Side-chain changes in a minibinder designed against tRNA pseudouridine synthase A

The target was tRNA pseudouridine synthase A from Bacillota, an enzyme that converts uridine to pseudouridine in tRNA. The site was made largely of loops, with parts of nearby strands and a helix, and was rich in arginine and lysine.

Target sequence: MRNFKIVLQYEGTRYKGWQKQGKGEGDSSSSASPENTIQGKLERLLSRIAGKPVEIQGSGRTDAGVHAYGQVANFHMDTDDTPEALMEKINSYLPEDIGVISVEEVPERFHSRLNAKSKTYRYRVLNNAVPHIFERRYVYQVPEHLDMEAMRRAAILLTGSHDFKAFTSAKKGKKSTVRTVDSIQIDRVGDEIHFTFSGNGFLYHMVRILMGTLLEVGTGAKKPEDMTAILESGSRECAGPLVPACGLALMEVRYS

Starting binder sequence: QEPLTSEETRIFRRFLDRFLDLVVGYGDYDEDVEYDDDGDGLDLDFDEIQFDPNDDEDIYSSFEQYMRPKLKARRERLQQQ

Backbone model:
């Protein structure tokens, strides 16, 4: 069994996220039903190429409507193909909104999730009352004034190793909610503000709730120093709203 | 070490994902998804696995050391059928 690592891009707009849903195996055969997830699409086509079931492991799960510039996944397959030939085959079957940009053979033990060292997300805010029609699928329009310095001060307080229980939709009482956020960079780029999050891993909805909270700081609905109290509360109700998925993209997963 | 079959490799990888999700401790996805399964005929208790959470190699090796005897026993049961 050869192990292949792929880097892929996708526009998440039409998908129910990365992760297929179901009880156990179920009949996830590519002949059983259409898959509305990125994982399901990939498993179906890989299974057709292999002539037998292939399961794919992603580095992280992206929510419904979230995009990716650099999602990483791996799968095991018996094949005589070179990585280059396999990439051409995979891309020939993919719809126009999913594309594999590299394939490499990796050690048998490589796991795209376990071996990941950091992940980088970017959120795009259109900070203007005038819409940008051609970017509408990739930005969240916020026409209000946003205090950049206040948001940067809040971002500093959210950086580091914390219990991020207040910043997740995850259900209570099961898994560690401690995460390390290495940086939150906030840059104005023309009419847009780009929020770039890097860390060792992010909880369910975490980046989008961090964004909603930072935007409330930007409008003055919260103070920067409220971040400490929200983190200590462990209460989802103290954090900001879940922002739209369309503004979020997984940019990169690093293994070194 | 005896190589895993294609089916055993798929089972190994599926339960490695589940172990990382439920025990190693991160909630990339919060679903208390009911894993409705007979465990592919495996009697699994991931709380029995001892590992260093800061060492990726130890996580993998500890899981592997737990799983291989289970998969071998499963193979033997299926061969008797």
């Amino acid at each position: 069994m050869r192990n292949f690592k792929i880097v892929l891009q996708y526009e998440g707009t039409r998908y129910k996220g990365w992760q297929k849903q179901g009880k156990g195996e179920g009949d996830s055969s590519s002949s059983a039903s259409p898959e509305n997830t990125i994982q399901g699409k990939l498993e179906r086509l890989l299974s057709r190429i292999a002539g037998k079931p292939v399961e794919i492991q992603g580095s992280g799960r992206t929510d419904a409507g979230v995009h990716a510039y650099g999602q990483v996944a791996n799968f095991h397959m018996d094949t005589d193909d070179t990585p280059e030939a396999l990439m051409e085959k995979i891309n020939s079957y993919l719809p126009e909104d999913i594309g594999v940009i590299s394939v490499e053979e990796v050690p048998e033990r490589f796991h795209s999730r376990l071996n990941a060292k950091s992940k980088t997300y970017r959120y795009r805010v259109l900070n203007n009352a005038v819409p940008h029609i051609f970017e509408r699928r990739y930005v969240y329009q916020v026409p209000e004034h946003l205090d950049m310095e206040a948001m940067r001060r809040a971002a500093i307080l959210l950086t580091g190793s914390h219990d991020f229980k207040a910043f997740t939709s995850a259900k209570k009482g099961k898994k560690s909610t401690v995460r390390t956020v290495d940086s939150i960079q906030i840059d104005r780029v023309g009419d847009e503000i780009h929020f770039t999050f890097s860390g060792n891993g992010f909880l369910y909805h975490m980046v989008r709730i961090l964004m909603g909270t930072l935007l409330e700081v930007g409008t003055g609905a919260k103070k920067p120093e409220d971040m400490t109290a929200i983190l200590e509360s462990g209460s989802r109700e103290c954090a900001g709203p879940l922002v739209p998925a369309c503004g979020l993209a997984l940019m990169e997963v690093r293994y070194s | 070490q005896e190589p895993l079959t294609s089916e055993e490799t798929r089972i190994f990888r599926r339960f490695l994902d589940r172990f990382l999700d439920l025990v190693v401790g991160y909630g990339d996805y919060d679903e208390d998804v009911e894993y409705d399964d007979d465990g592919d005929g495996l009697d699994l208790d991931f709380d029995e696995i001892q590992f260093d959470p800061n060492d990726d190699e130890d996580i993998y090796s500890s899981f592997e050391q737990y799983m291989r005897p289970k998969l071998k026993a499963r193979r033997e049961r299926l061969q008797q059928q």

Nothing described here was made or assayed; all structures and binding effects are predictions.

The 81-residue binder met the target with two helices and the acidic loop between them. Its first helix ran from target M1, E55 and H76 to H111, R113 and L114. The loop reached target K23, R61, K119 and Y204, and the second helix lay against target R109 and L114. Each variant was built on and compared with the running best, initially this design.

D56->W + Y60->E, in the second helix, was predicted to impair binding. Both original residues had rested on target L114, and Y60 also lay against target R109. The variant could not be placed reliably on the target, and the pairing left each change's share of the loss unclear.

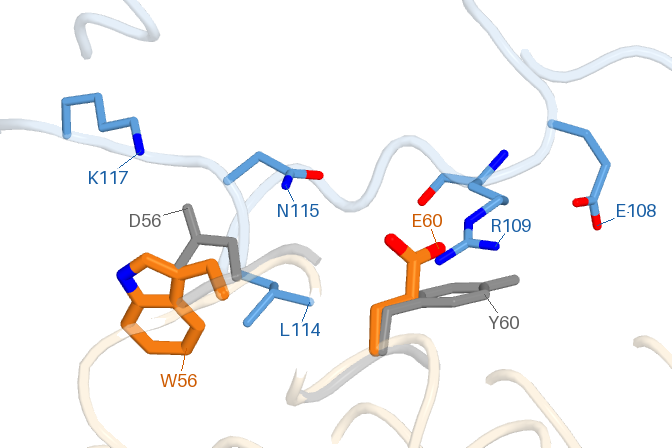
D56->W + Y60->E overlaid on the earlier pose, with old side chains in gray, new ones in orange and target residues, including R109, L114 and K117, in blue. Throughout, dashed lines are the polar contacts of just the one model drawn; the text counts only contacts that most of the models share.

Y60->E alone was also predicted to diminish binding, with no dependable pose. Glutamate might seem a good partner for target R109, but it lacks the ring that had covered that arginine and L114. Packing probably mattered more here than an added charge.

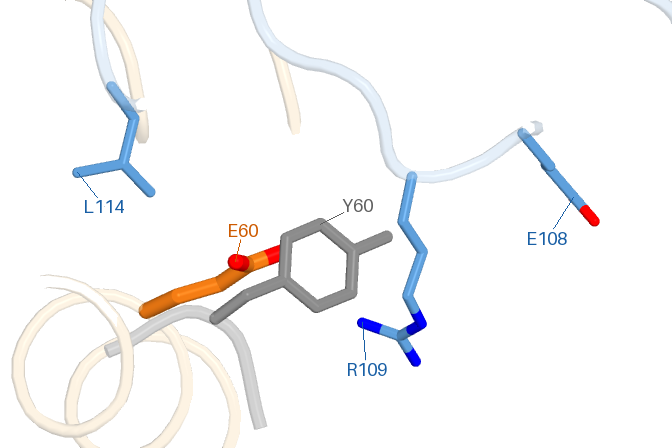
Y60->E beside target E108, R109 and L114.

With L20->F, in the first helix, the modelled interface deteriorated. The leucine had fitted against target R113 and L114, whereas the variant had no well-defined placement. Since both side chains are hydrophobic, the larger, rigid ring was the likely difficulty.

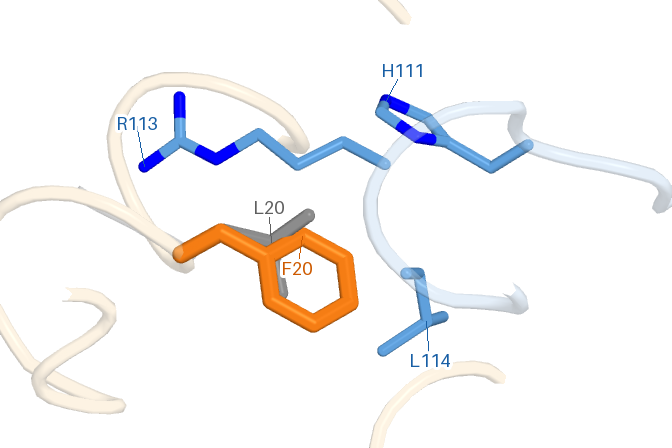
L20->F overlaid on the earlier pose, with target H111, R113 and L114.

D17->P was predicted to be severely damaging. The aspartate had only grazed target Q57, H111 and R113, so lost contacts hardly explained why the pose became uncertain. Proline cannot donate a backbone hydrogen bond, and it probably disturbed the first helix.

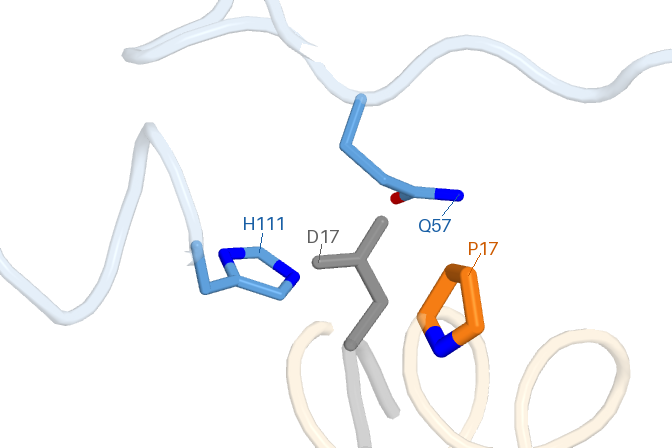
D17->P near target Q57 and H111.

The loop change D28->E was predicted to improve binding. Aspartate had formed salt bridges with target R113 and K119; glutamate kept the K119 bridge and hydrogen-bonded to the backbone of target R61, presumably helped by its extra methylene. Elsewhere, binder D17 and L20 gained packing against target Q57 and H111, respectively, and binder D47 paired with target K174, although the backbone hydrogen bond from binder G27 to target Y204 was lost. This variant became the running best.

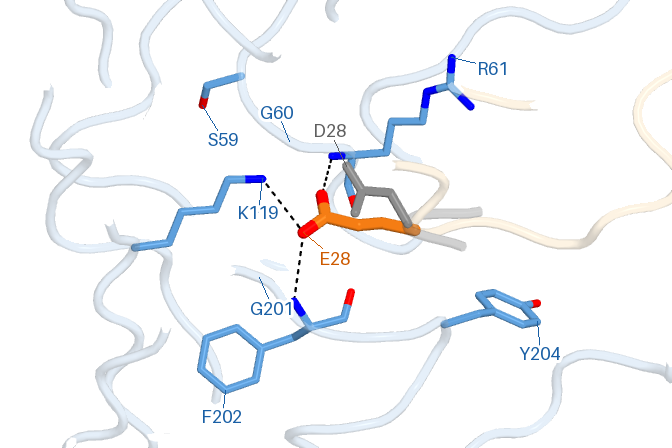
D28->E among target R61, K119, F202 and Y204.

Y26->F was predicted to be tolerated, without benefit, and was not kept. The loop tyrosine had lain against target R113 and L114, while phenylalanine met R61 and R113 in a shifted pose. Some first-helix contacts, including binder T9 with target H76, disappeared, yet the hydroxyl seemed dispensable overall.

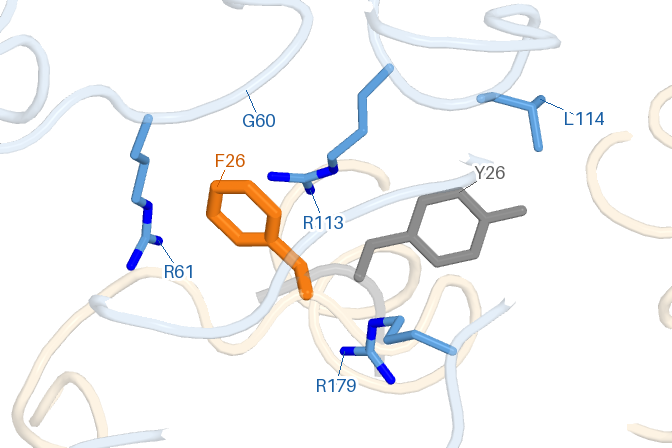
Y26->F with target R61, R113 and L114.

The modelled interface deteriorated with Y60->W. Tryptophan still covered target R109 and L114, but binder S6, T9 and R13 lost their respective contacts with target D78, H76 and the F110 backbone. The larger ring may have altered how the helices sat. Taken with the glutamate result, this suggested a preference for a ring of tyrosine's size.

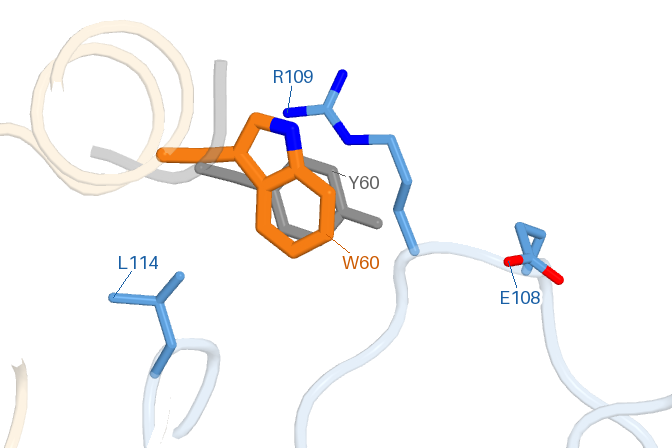
Y60->W beside target E108, R109 and L114.

E28->W + V33->N was predicted to impair binding greatly. Binder E28 had engaged target K119 and the R61 backbone, whereas V33, further along the loop, only brushed target Q21. No trustworthy pose emerged, so the new side chains' contacts were unknown.

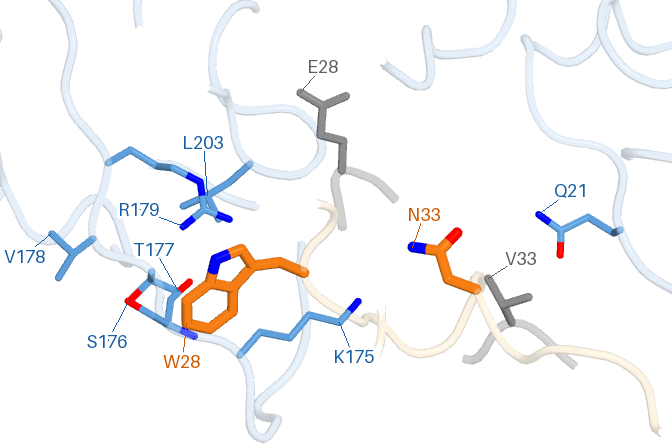
E28->W + V33->N overlaid on the earlier pose, near target Q21, K175, R179 and L203.

E28->W by itself was likewise predicted to be highly damaging, so the change at position 33 was not needed for a large loss. The binder again lacked a reliable placement. Tryptophan removed the carboxylate that had paired with target K119, and its bulky indole may have been hard to accommodate in this stretch of loop.

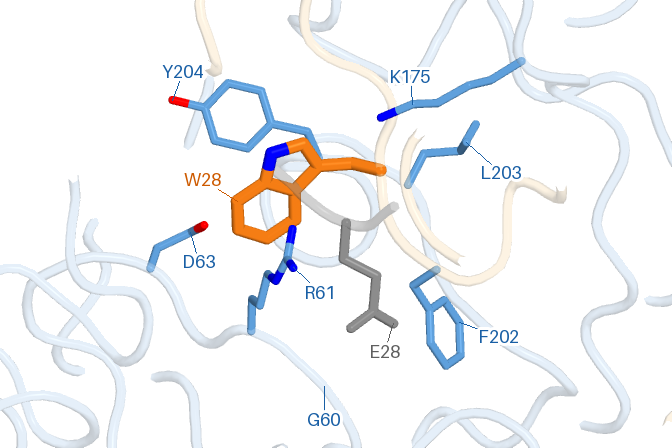
E28->W overlaid on the earlier pose, with target R61, F202, L203 and Y204.

L20->F, now made on the design carrying E28, was predicted to diminish binding sharply. Here the leucine had sat against target H111 and L114, and phenylalanine once more left the pose unresolved. A loss in both backgrounds strengthened the inference that this spot suited the smaller, branched side chain.

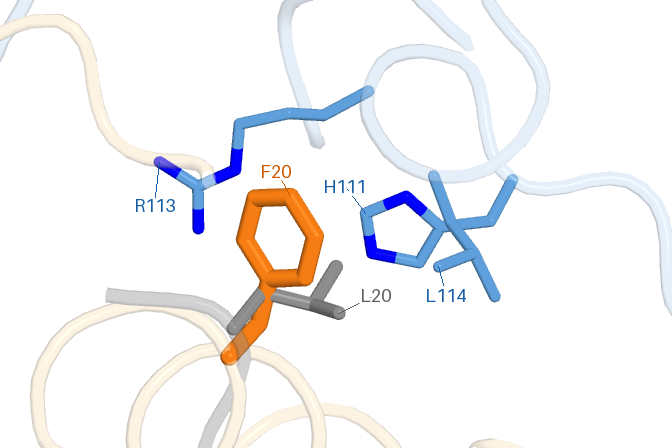
L20->F next to target H111, R113 and L114.

D17->E + D36->E left predicted binding about the same. At position 17, glutamate stayed against target Q57 and hydrogen-bonded to H111, but gave up the aspartate's salt bridges with target R61 and R113. Either acid at loop position 36 lay against target K23. Gains elsewhere, such as a backbone hydrogen bond between binder V24 and target K174, appeared to offset losses such as the bridge from binder D56 to target K117. The running best was unchanged.

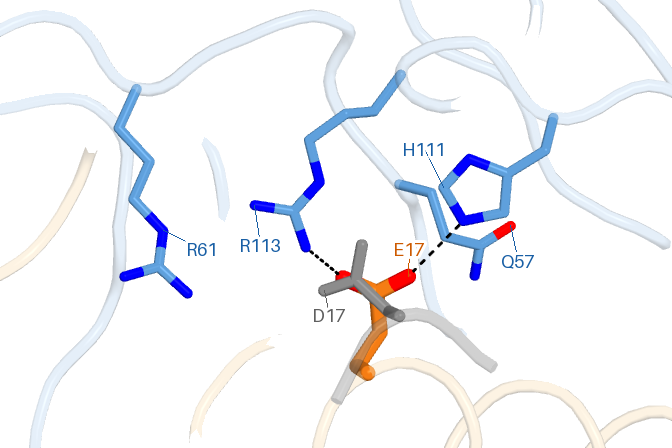
D17->E with target Q57, R61, H111 and R113.

The modelled interface deteriorated greatly with D21->P + Y29->H. Binder D21, in the first helix, had formed salt bridges with target R61 and R113 and a backbone hydrogen bond to target K175, while binder Y29 leaned on R61. The variant could not be positioned with confidence. Lost charge, a proline in the helix and a smaller ring at position 29 could each have contributed.

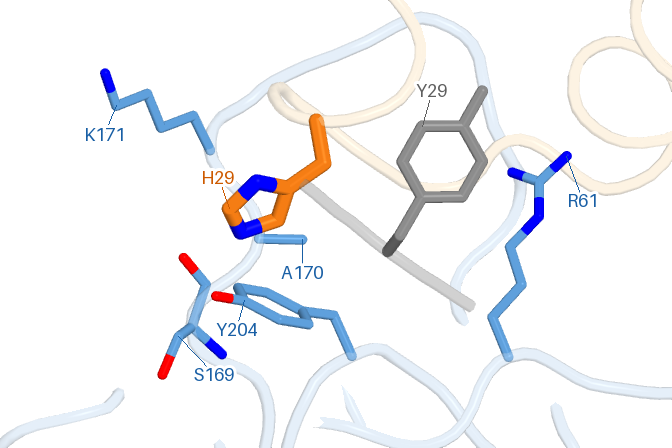
Y29->H overlaid on the earlier pose, near target R61, A170, K171 and Y204.

R10->W + E64->W was predicted to be damaging. Binder R10 had touched target P53 and formed a salt bridge with E55; tryptophan kept only packing against E55. In the second helix, E64 had paired with target R109, and its replacement found no stable partner. The pose also moved. Removing complementary charges plausibly caused the loss, though neither change was examined alone.

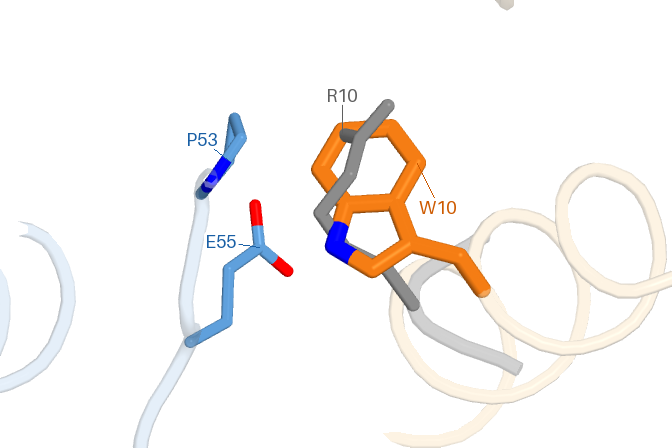
R10->W beside target P53 and E55.

L16->T + D17->L was predicted to impair binding severely. Binder L16 had rested on target H111, and D17 had met target Q57, R61 and R113; the variant had no credible pose. Threonine is shorter than leucine and less favorable in a helix, while leucine cannot pair with arginines, so either change could have been responsible.

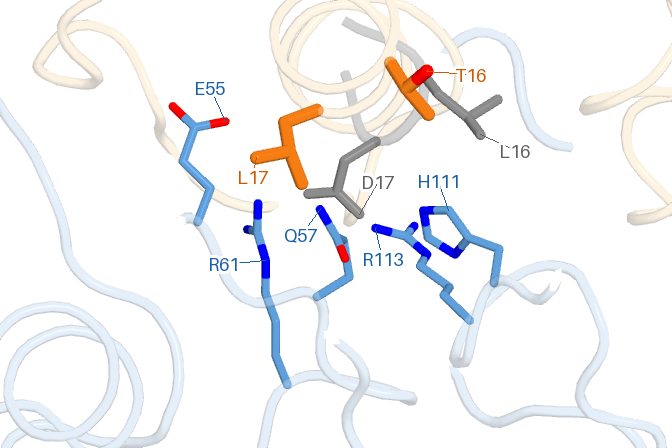
L16->T + D17->L among target Q57, R61, H111 and R113.

Y26->K + D36->E was predicted to be advantageous, and both changes entered the running best. Lysine lay against target R113 and L114 as tyrosine had, probably using its long aliphatic stem, and E36 remained on target K23. The main differences arose elsewhere: binder E28 gained a hydrogen bond to target Y121 and packing against F202, while target Q57 gained contact with binder R13 and lost it with D17. D36->E had also appeared in a neutral pair, but neither change was isolated, so the credit belonged to the combination.

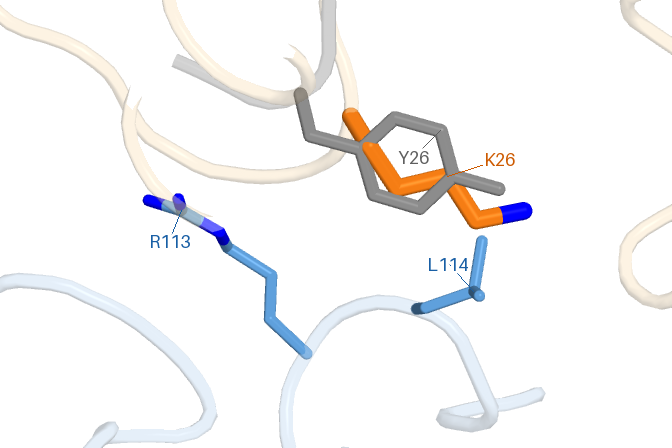
Y26->K with target R113 and L114.

R13->M, in the first helix, was predicted to boost binding greatly and was carried forward. Arginine had lain against target Q57 and H76, with hydrogen bonds to H76 and the backbone of E108 and F110. Methionine gave up those bonds and settled against target H76 and H111. Binder S6, D17 and L20 also gained packing with target M1, H111 and R113, respectively. A flexible, nonpolar side chain probably suited the histidine rings better than a charged one that is costly to strip of water.

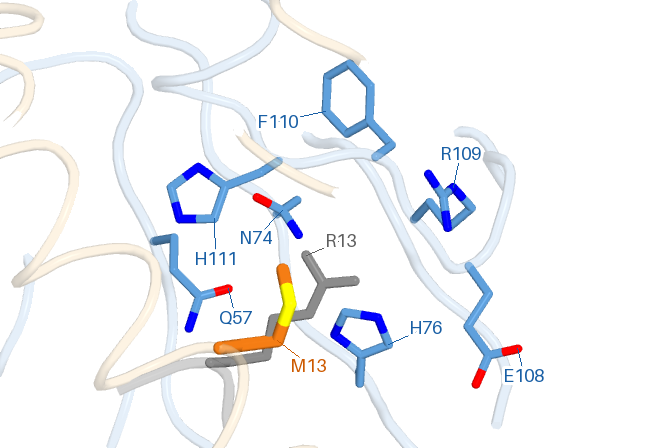
R13->M among target Q57, H76, E108, F110 and H111.

E28->F was predicted to be tolerated but brought no gain, so glutamate stayed. By this stage E28 was hydrogen-bonded to target Y121 and lay against F202, whereas phenylalanine only skimmed target R113 and G201 to Y204. Other loop contacts were lost, including the bridge from binder D32 to target K171, and the contacts did not explain the neutral result. A negative charge was evidently not essential here; the contrast with tryptophan could reflect ring size or the intervening changes.

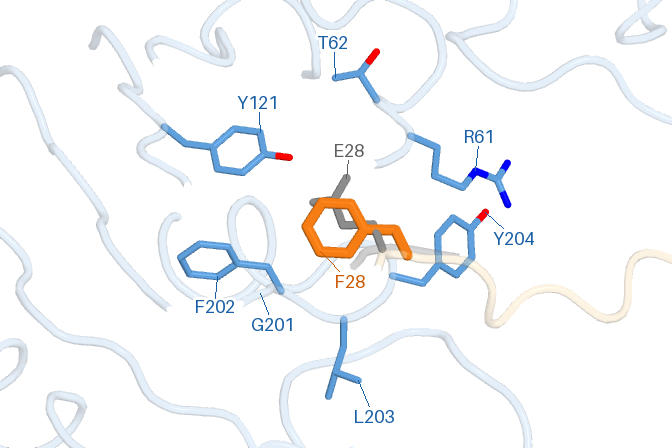
E28->F near target R61, Y121, F202 and Y204.

The best design overall carried R13->M + Y26->K + D28->E + D36->E. Its interface was modelled with confidence, and it was predicted to bind far better than the start.

Final binder sequence: QEPLTSEETRIFMRFLDRFLDLVVGKGEYDEDVEYEDDGDGLDLDFDEIQFDPNDDEDIYSSFEQYMRPKLKARRERLQQQ

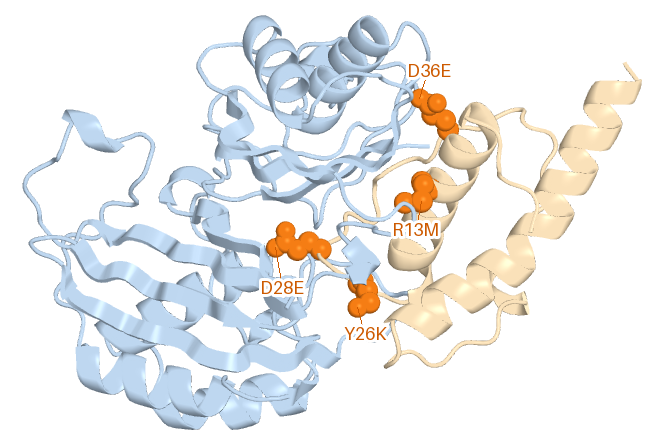
The final complex, with the target in pale blue, the binder in pale orange and the side chains that differ from the start as orange spheres.

Against this target, the predictions favored a helical face with medium-sized nonpolar side chains: binder M13 on target H76 and H111, L16 on H111, and L20 on H111, R113 and L114. In the second helix they favored tyrosine at position 60, over target R109 and L114. Complementary charges surrounded this patch, with binder R10 facing target E55, D17 facing R113, D21 facing R61 and K175, and E64 facing R109, although the evidence for these and for L16 came mostly from paired changes.

The loop was favored as a largely acidic partner for the target's basic surface, with some latitude. Position 26 accepted tyrosine, phenylalanine or lysine against target R113, and position 28 did better with glutamate than aspartate, tolerating phenylalanine in the final background. The predictions argued against proline in the first helix, phenylalanine at position 20, tryptophan at 28 or 60 and glutamate at 60, and, less certainly, against trading the helices' salt bridges for hydrophobic bulk.